The target is FliJ, a small helical protein of the bacterial flagellar export apparatus. The site is a largely nonpolar helical face near its N-terminus, against which a 73-residue minibinder lays its second and third helices. The structures and binding effects described here, however plausible, are computed predictions and not measurements.

Target sequence: MAYHFKLDTVLMLRRNLEEVAQQKLAKELLVLDAHSRRLAEVKKAREDLIAEFEQKKKAPMNPAFFSFYMNSISRREQEIEGVLQLIANQQKAVAKARHELAERVKGKKVMEKAKERDYQKYQHEELRKEQNEADEQMVLRFGRQDNG

Starting binder: GLGEQRRALRVIEGYAKEAEALGKAGDKATAIAILNAMIKIGMPIKAGVEDEDLKEQYQELLDYMADLLIELN

Predicted complex (target, then binder):
């Protein structure tokens, strides 16, 4: 007889919840990575502007160009501060998703252990039935020969 | 749509309450069959819900039905 776990529907639900939590965590990590790459880009842009400004300061500078560099560097610094805030918020989102995944893994493992114990009980019962059938066949074989 | 998802939640909730009542009245086999069916129906609907409050309501109902199945078995 084929094995059937009475709570397979509950296990199916717990596995689905784990899969959803895994997908959520992966999504949050991708967003964090995108912010990290943006931060590196803005930092590089700021560094390039500063280097160019330092080079141009070695000679007399048009006041309009001085203002351009000062405003451009300030704008990049403001962007860096904004991206750092996005990263901090996203790190909180990742931590939340990681905690939720851990909880879903625990819930699934409880049911997996319950199913494993139930399966071992089923296997023990099937072995007992096979032994009883073998014993019965021996008795019937002896009885048929004695009658014959 | 959101309206259909809200109506489906109420329908599943009604069946869960009926299954609970049947289990208490001694018809565990029917209660188990209803609960298994409702979980299998509710899971994909929840997956398609974008409204976070409604998604949480679906999760709470699914957890409630799973608890009933554990108790009945």
């Amino acid at each position: 007889m084929a094995y059937h776990f009475k709570l397979d529907t509950v296990l199916m639900l717990r596995r689905n919840l784990e899969e959803v939590a895994q997908q959520k965590l992966a999504k949050e990590l991708l967003v964090l990575d995108a912010h990290s790459r943006r931060l590196a880009e803005v930092k590089k842009a700021r560094e390039d502007l500063i280097a160019e400004f330092e080079q141009k300061k070695k000679a007399p500078m048009n006041p309009a160009f001085f203002s351009f560099y000062m405003n451009s560097i300030s704008r990049r610094e403001q962007e860096i501060e904004g991206v750092l805030q996005l990263i901090a918020n996203q790190q909180k989102a990742v931590a939340k998703a990681r905690h939720e995944l851990a909880e879903r893994v625990k819930g699934k493992k409880v049911m997996e252990k319950a199913k494993e114990r139930d399966y071992q009980k089923y296997q023990h019962e099937e072995l007992r039935k096979e032994q009883n059938e073998a014993d019965e066949q021996m008795v019937l074989r002896f009885g048929r020969q004695d009658n014959g | 749509g959101l309206g259909e998802q809200r109506r489906a939640l109420r329908v599943i909730e009604g069946y869960a309450k009926e299954a609970e009542a049947l289990g208490k009245a001694g018809d565990k086999a029917t209660a188990i069959a209803i609960l298994n069916a409702m979980i299998k129906i509710g899971m994909p609907i929840k997956a398609g819900v974008e409204d976070e409050d409604l998604k949480e309501q679906y999760q709470e109902l699914l957890d409630y039905m799973a608890d009933l199945l554990i108790e009945l078995n």

On binder helix 2, N36 hydrogen-bonds to target T9, I39 rests against the same threonine, K40 meets target M12, and M43 spans target M12, L13 and N16. On helix 3, Q59 touches target L17, L62 touches target L13, and A66, L69 and I70 surround target V10. The binder's terminal N73 lies against target K6 and L7. Each mutant is made from the parent, meaning the best binder so far.

## Mutant 1: Y15F and A29E

Y15F with A29E is predicted to be tolerated, leaving the parent in place. One substitution removes a hydroxyl from helix 1 and the other adds a charge to helix 2, but neither position steadily touches FliJ before or after. Binder K40 loses its contact with target M12 at no apparent cost.

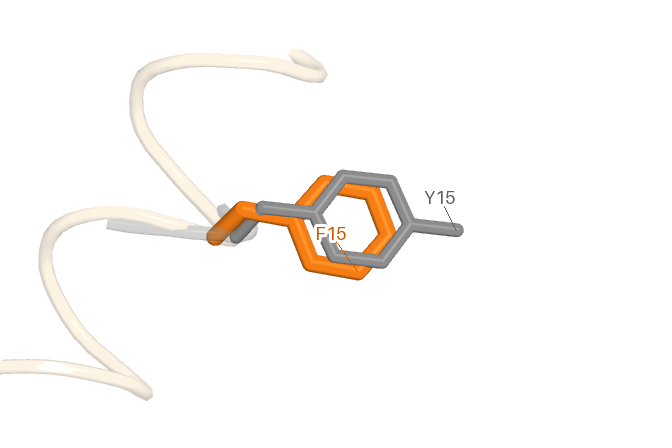
Y15F, with the old side chain gray and the new one orange; target residues, blue in close-ups, are too distant to appear here. Each close-up shows one of several predicted models, with close polar atoms joined by dashes; the text goes by what most predictions agree on, which may be fewer bonds.

## Mutant 2: A66L

A66L is predicted to be severely damaging. The helix 3 alanine sits against target V10, and with leucine the binder cannot be placed reliably. The helices probably approach too closely here for much more than a methyl group.

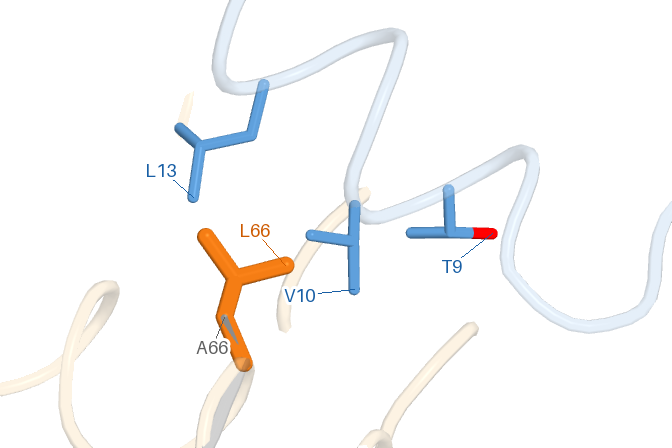
A66L laid onto the parent's pose, with target T9, V10 and L13.

## Mutant 3: Q59Y and L62R

Q59Y with L62R comes out far behind in the prediction. The original residues cover target L17 and L13, and the mutant has no dependable binding geometry. A charge against nonpolar L13 is a likely problem, though the bulky tyrosine may contribute.

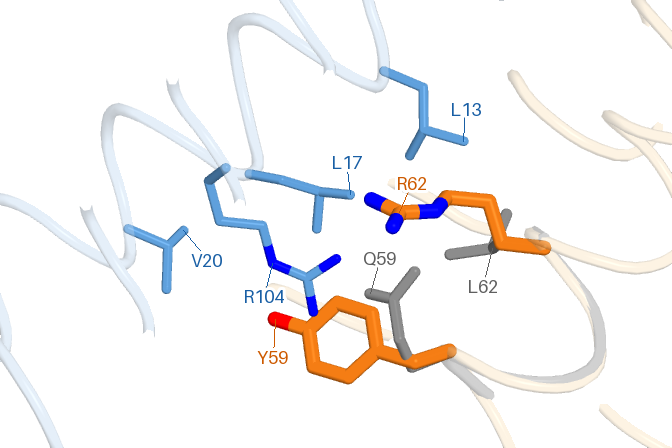
Q59Y and L62R overlaid on the parent's pose, with target L13, L17, V20 and R104.

## Mutant 4: L69F and I70V

The calculation strongly disfavors L69F with I70V. Both parent residues flank target V10, and the mutant's docking is uncertain. Enlarging one side chain while shortening its neighbor may distort the cradle around that valine, even though both remain nonpolar.

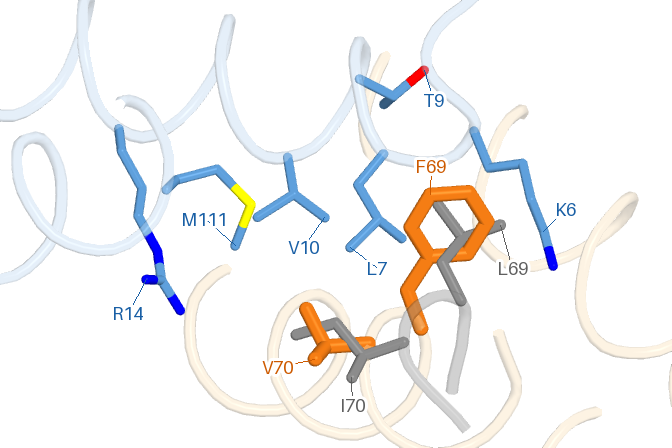
L69F and I70V near target K6, L7, T9, V10, R14 and M111.

## Mutant 5: M43Y and L69F

M43Y with L69F is far inferior by the score. Flexible M43 follows the surface of target M12, L13 and N16, while L69 meets target V10. Rigid rings may fit these spaces poorly, but no trustworthy complex emerges, and the two effects cannot be separated.

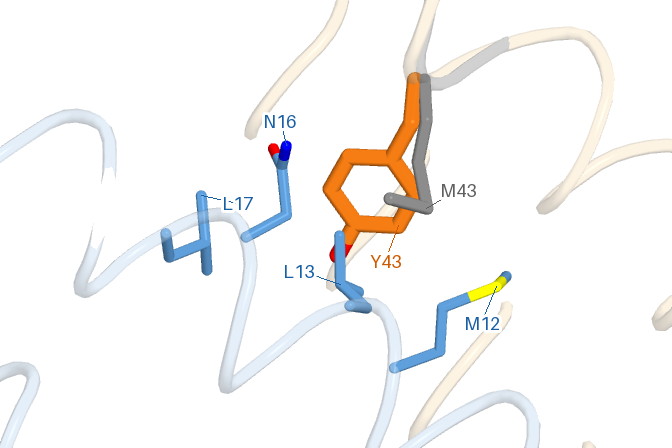
M43Y superimposed on the parent's pose, with target M12, L13, N16 and L17.

## Mutant 6: M43I and L69F

M43I with L69F is predicted to be harmful, though less so than the preceding pair. The binder's placement is again unresolved. Since both mutants share L69F, isoleucine seems easier than tyrosine to accommodate beside target M12 and L13; its effect alone is unknown.

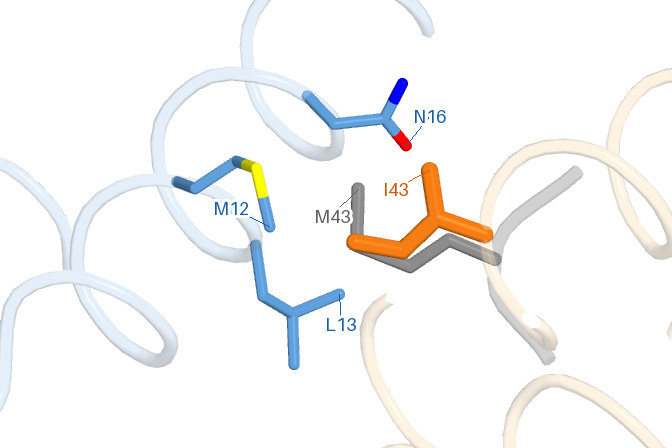
M43I beside target M12, L13 and N16.

## Mutant 7: L69R

L69R is heavily disfavored by the calculation. Leucine gives target V10 a hydrophobic partner, whereas arginine yields no convincing complex. Its length and charge probably suit this nonpolar patch poorly.

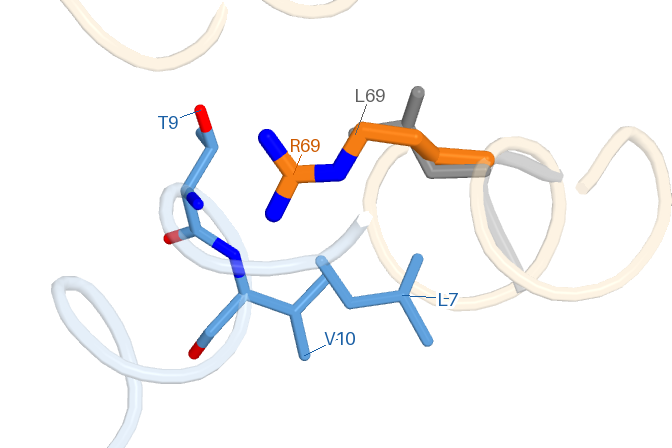
L69R laid onto the parent's pose, with target L7, T9 and V10.

## Mutant 8: N73Q

N73Q is predicted to be harmless but is not carried forward. The longer amide keeps the contact with target L7 and gives up target K6, while binder K40 leaves target M12. The binder's tip appears to have some latitude.

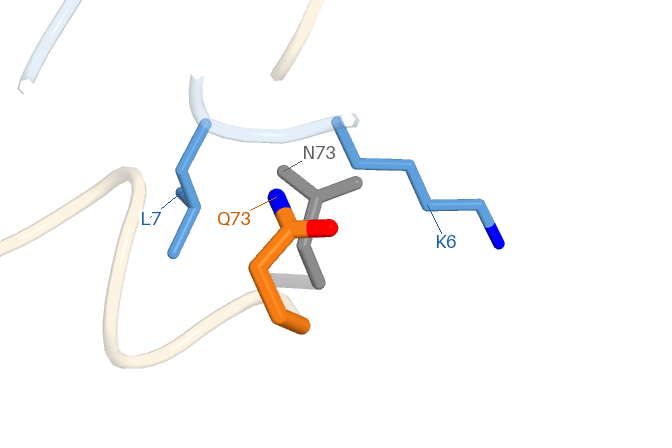
N73Q next to target K6 and L7.

## Mutant 9: N36Y

With N36Y, the binder falls far behind in the prediction. Asparagine hydrogen-bonds to target T9, and the mutant finds no well-defined position. Tyrosine can also hydrogen-bond, but its large ring likely holds the hydroxyl too far out to replace the short amide.

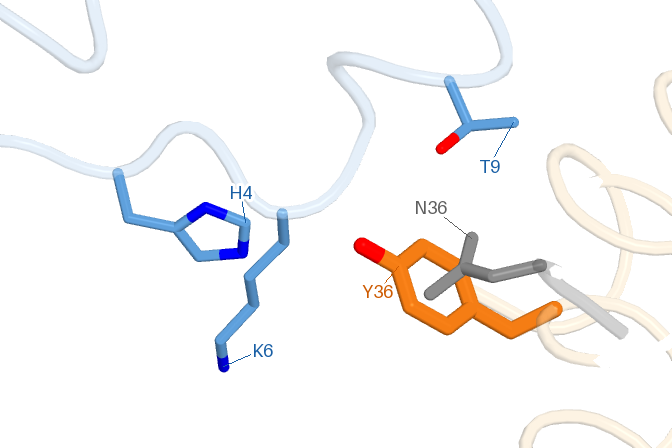
N36Y with target H4, K6 and T9.

## Mutant 10: L69I

L69I comes out about level in the prediction, so the parent stays. Isoleucine preserves the contact with target V10, suggesting that an aliphatic group of this size suffices. Elsewhere, binder N36 settles against target T9, and binder K40 loses target M12.

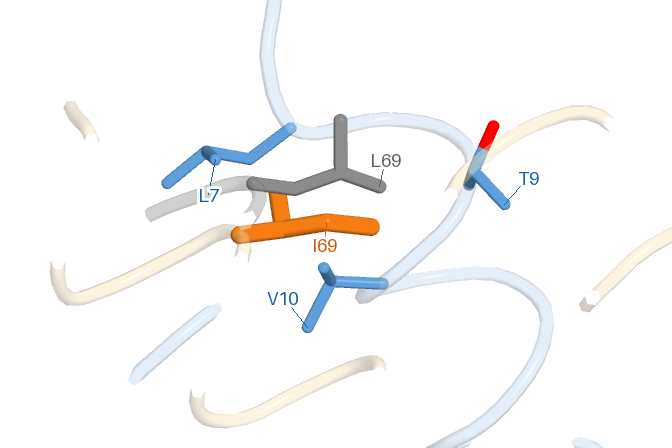
L69I alongside target L7, T9 and V10.

## Mutant 11: L62V

L62V is predicted to be very harmful. Leucine reaches from helix 3 to target L13, and with valine the docking becomes unreliable. Nonpolar character alone seems insufficient, perhaps because valine is too short to bridge the gap.

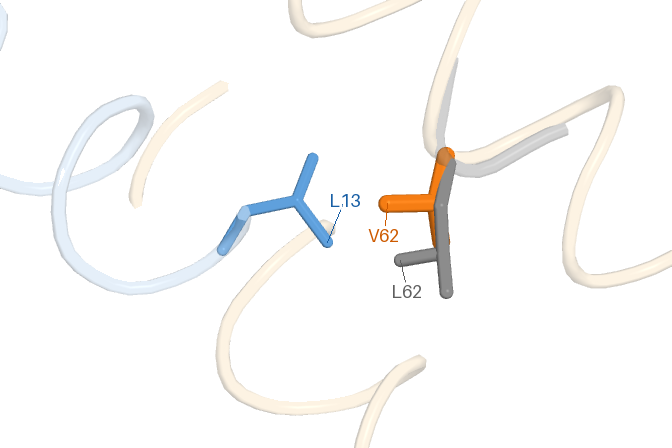
L62V and target L13.

## Mutant 12: I41R

I41R is predicted to be advantageous, and this mutant becomes the parent. Neither side chain at this helix 2 position makes a lasting contact with FliJ, and binder K40 loses target M12, so the contacts do not explain the gain. Arginine may simply suit a position off the interface better.

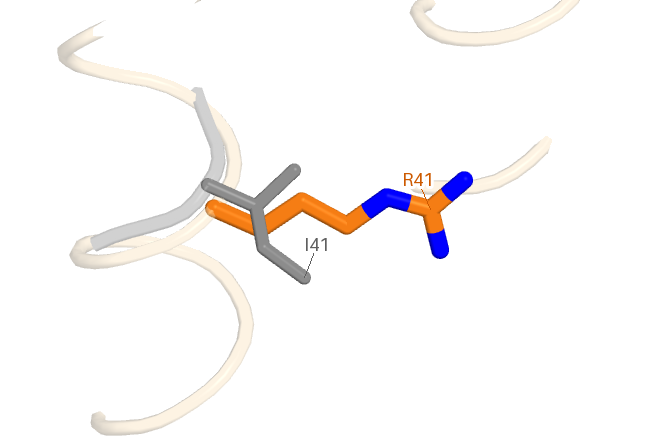
I41R, with no target residue near enough to draw.

## Mutant 13: N36M and L62Q

N36M with L62Q is greatly inferior to the new parent by the score. Methionine lacks the amide that bonds to target T9, while glutamine brings a polar group to target L13. Either mismatch could account for the absence of a credible complex.

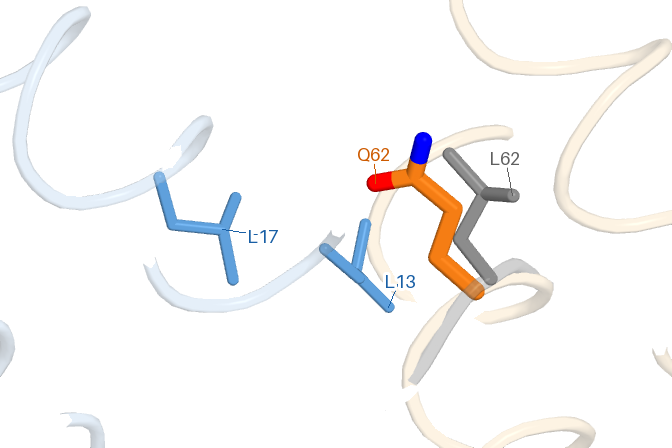
L62Q near target L13 and L17.

## Mutant 14: A66Y

The calculation sharply disfavors A66Y. A large ring replaces the methyl group against target V10, and the binding geometry is left in doubt. Together with A66L, this points to very little room at position 66.

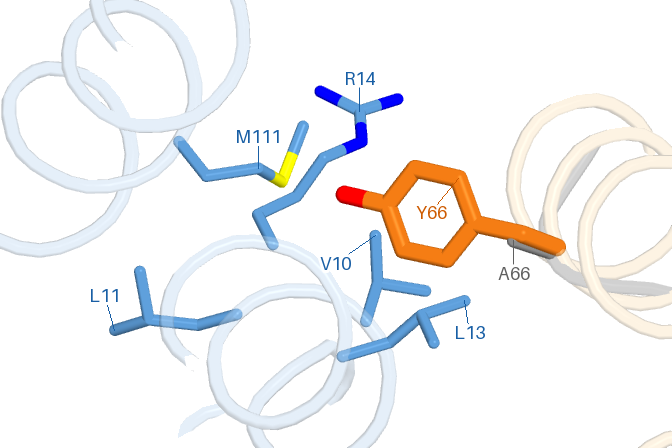
A66Y overlaid on the parent's pose, with target V10, L11, L13, R14 and M111.

## Mutant 15: D63Y

D63Y is predicted to be highly damaging. The helix 3 aspartate only grazes target L13 and L17, which hardly explains why the mutant lacks a reliable placement. Tyrosine may crowd the interface or remove an attraction to nearby target R104.

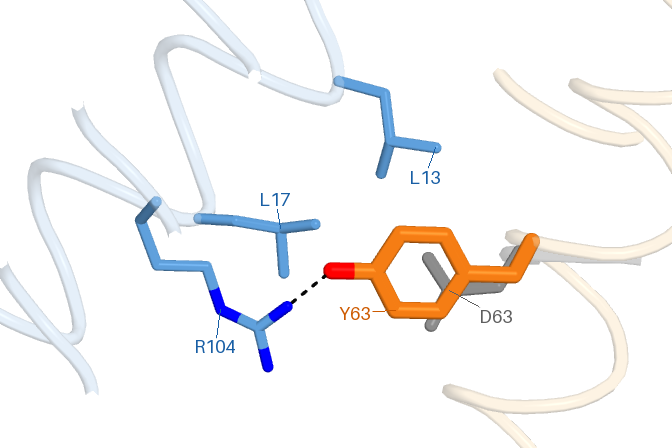
D63Y among target L13, L17 and R104.

## Mutant 16: I39L and L62I

I39L with L62I comes out far behind in the prediction. The parent residues meet target T9 and L13 respectively, and their isomers give no secure docking. Size and polarity hardly change, so branching probably matters at one or both positions.

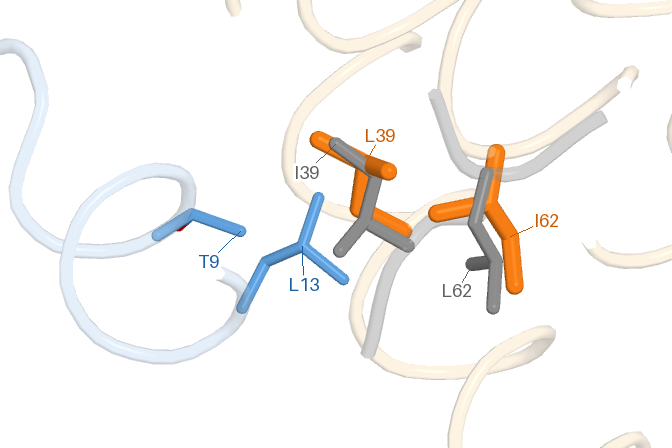
I39L and L62I with target T9 and L13.

## Mutant 17: E18L and K46M

E18L with K46M is strongly favored by the calculation, and both substitutions join I41R in the parent. Position 18 on helix 1 has no stable target contact before or after. On helix 2, K46 only brushes target L17, whereas M46 rests on target V20, plausibly extending the hydrophobic interface. Binder I39 also gains target L13, binder K40 gains target T9, and binder E52 forms a salt bridge with target K24. The contacts make K46M easier to rationalize, but neither substitution is tested alone.

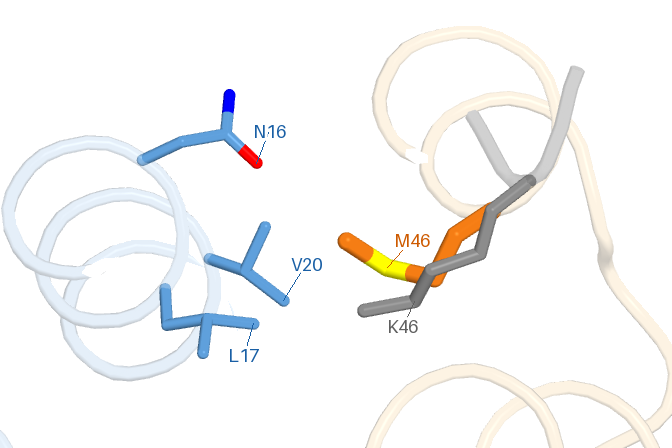
K46M beside target N16, L17 and V20.

## Mutant 18: I39K and E52R

I39K with E52R is predicted to be severely harmful. Lysine puts a charge where isoleucine covers target T9 and L13, and arginine reverses the charge that pairs with target K24. The modelled complex is uncertain, and either substitution could be responsible.

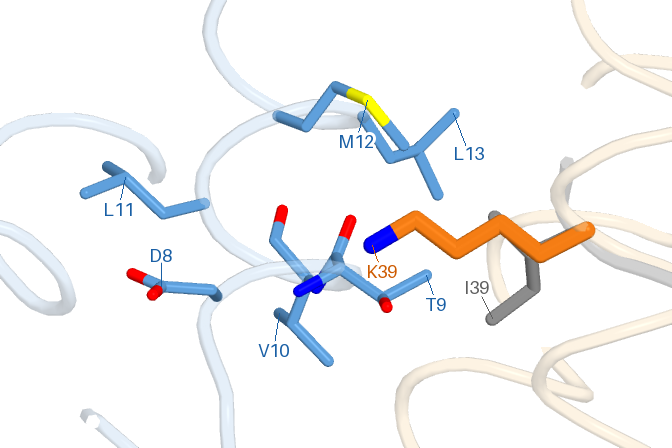
I39K laid onto the parent's pose, with target residues D8 through L13.

## The resulting binder

The best design is mutant 17, which carries E18L, I41R and K46M. It comes out far ahead of the starting binder in the prediction, with a confidently modelled interface. In that model, binder D63 forms a salt bridge with target R104, binder K40 touches target T9 and M12, and binder I70 contacts target L7, V10 and M111.

Final binder: GLGEQRRALRVIEGYAKLAEALGKAGDKATAIAILNAMIKRGMPIMAGVEDEDLKEQYQELLDYMADLLIELN

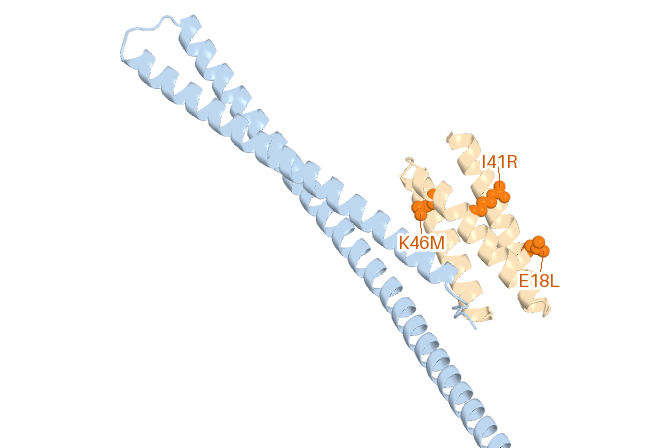
The final complex, with FliJ pale blue, the binder pale orange and the side chains changed by E18L, I41R and K46M as orange spheres.

## What FliJ wants from a binder

The predictions favor a closely fitted aliphatic surface along target V10 and L13. On the binder, this means a tiny alanine at 66, leucine at 62, and leucine or isoleucine at 69. I39, M43 and I70 complete that surface, although they are only changed in pairs. Methionine at 46 extends it to target V20 and is favored in combination with L18.

Around this core, the favored design keeps a short amide at 36 for target T9, and acidic residues at 52 and 63 opposite target K24 and R104. Away from the core, arginine is favored at binder position 41, and 15, 29 and 73 tolerate the substitutions tried. The predictions argue against bulk at 66, tyrosine at 36 or 63, shortening at 62, and charge at 69. Paired substitutions also cast doubt on rings and polar groups elsewhere in the core.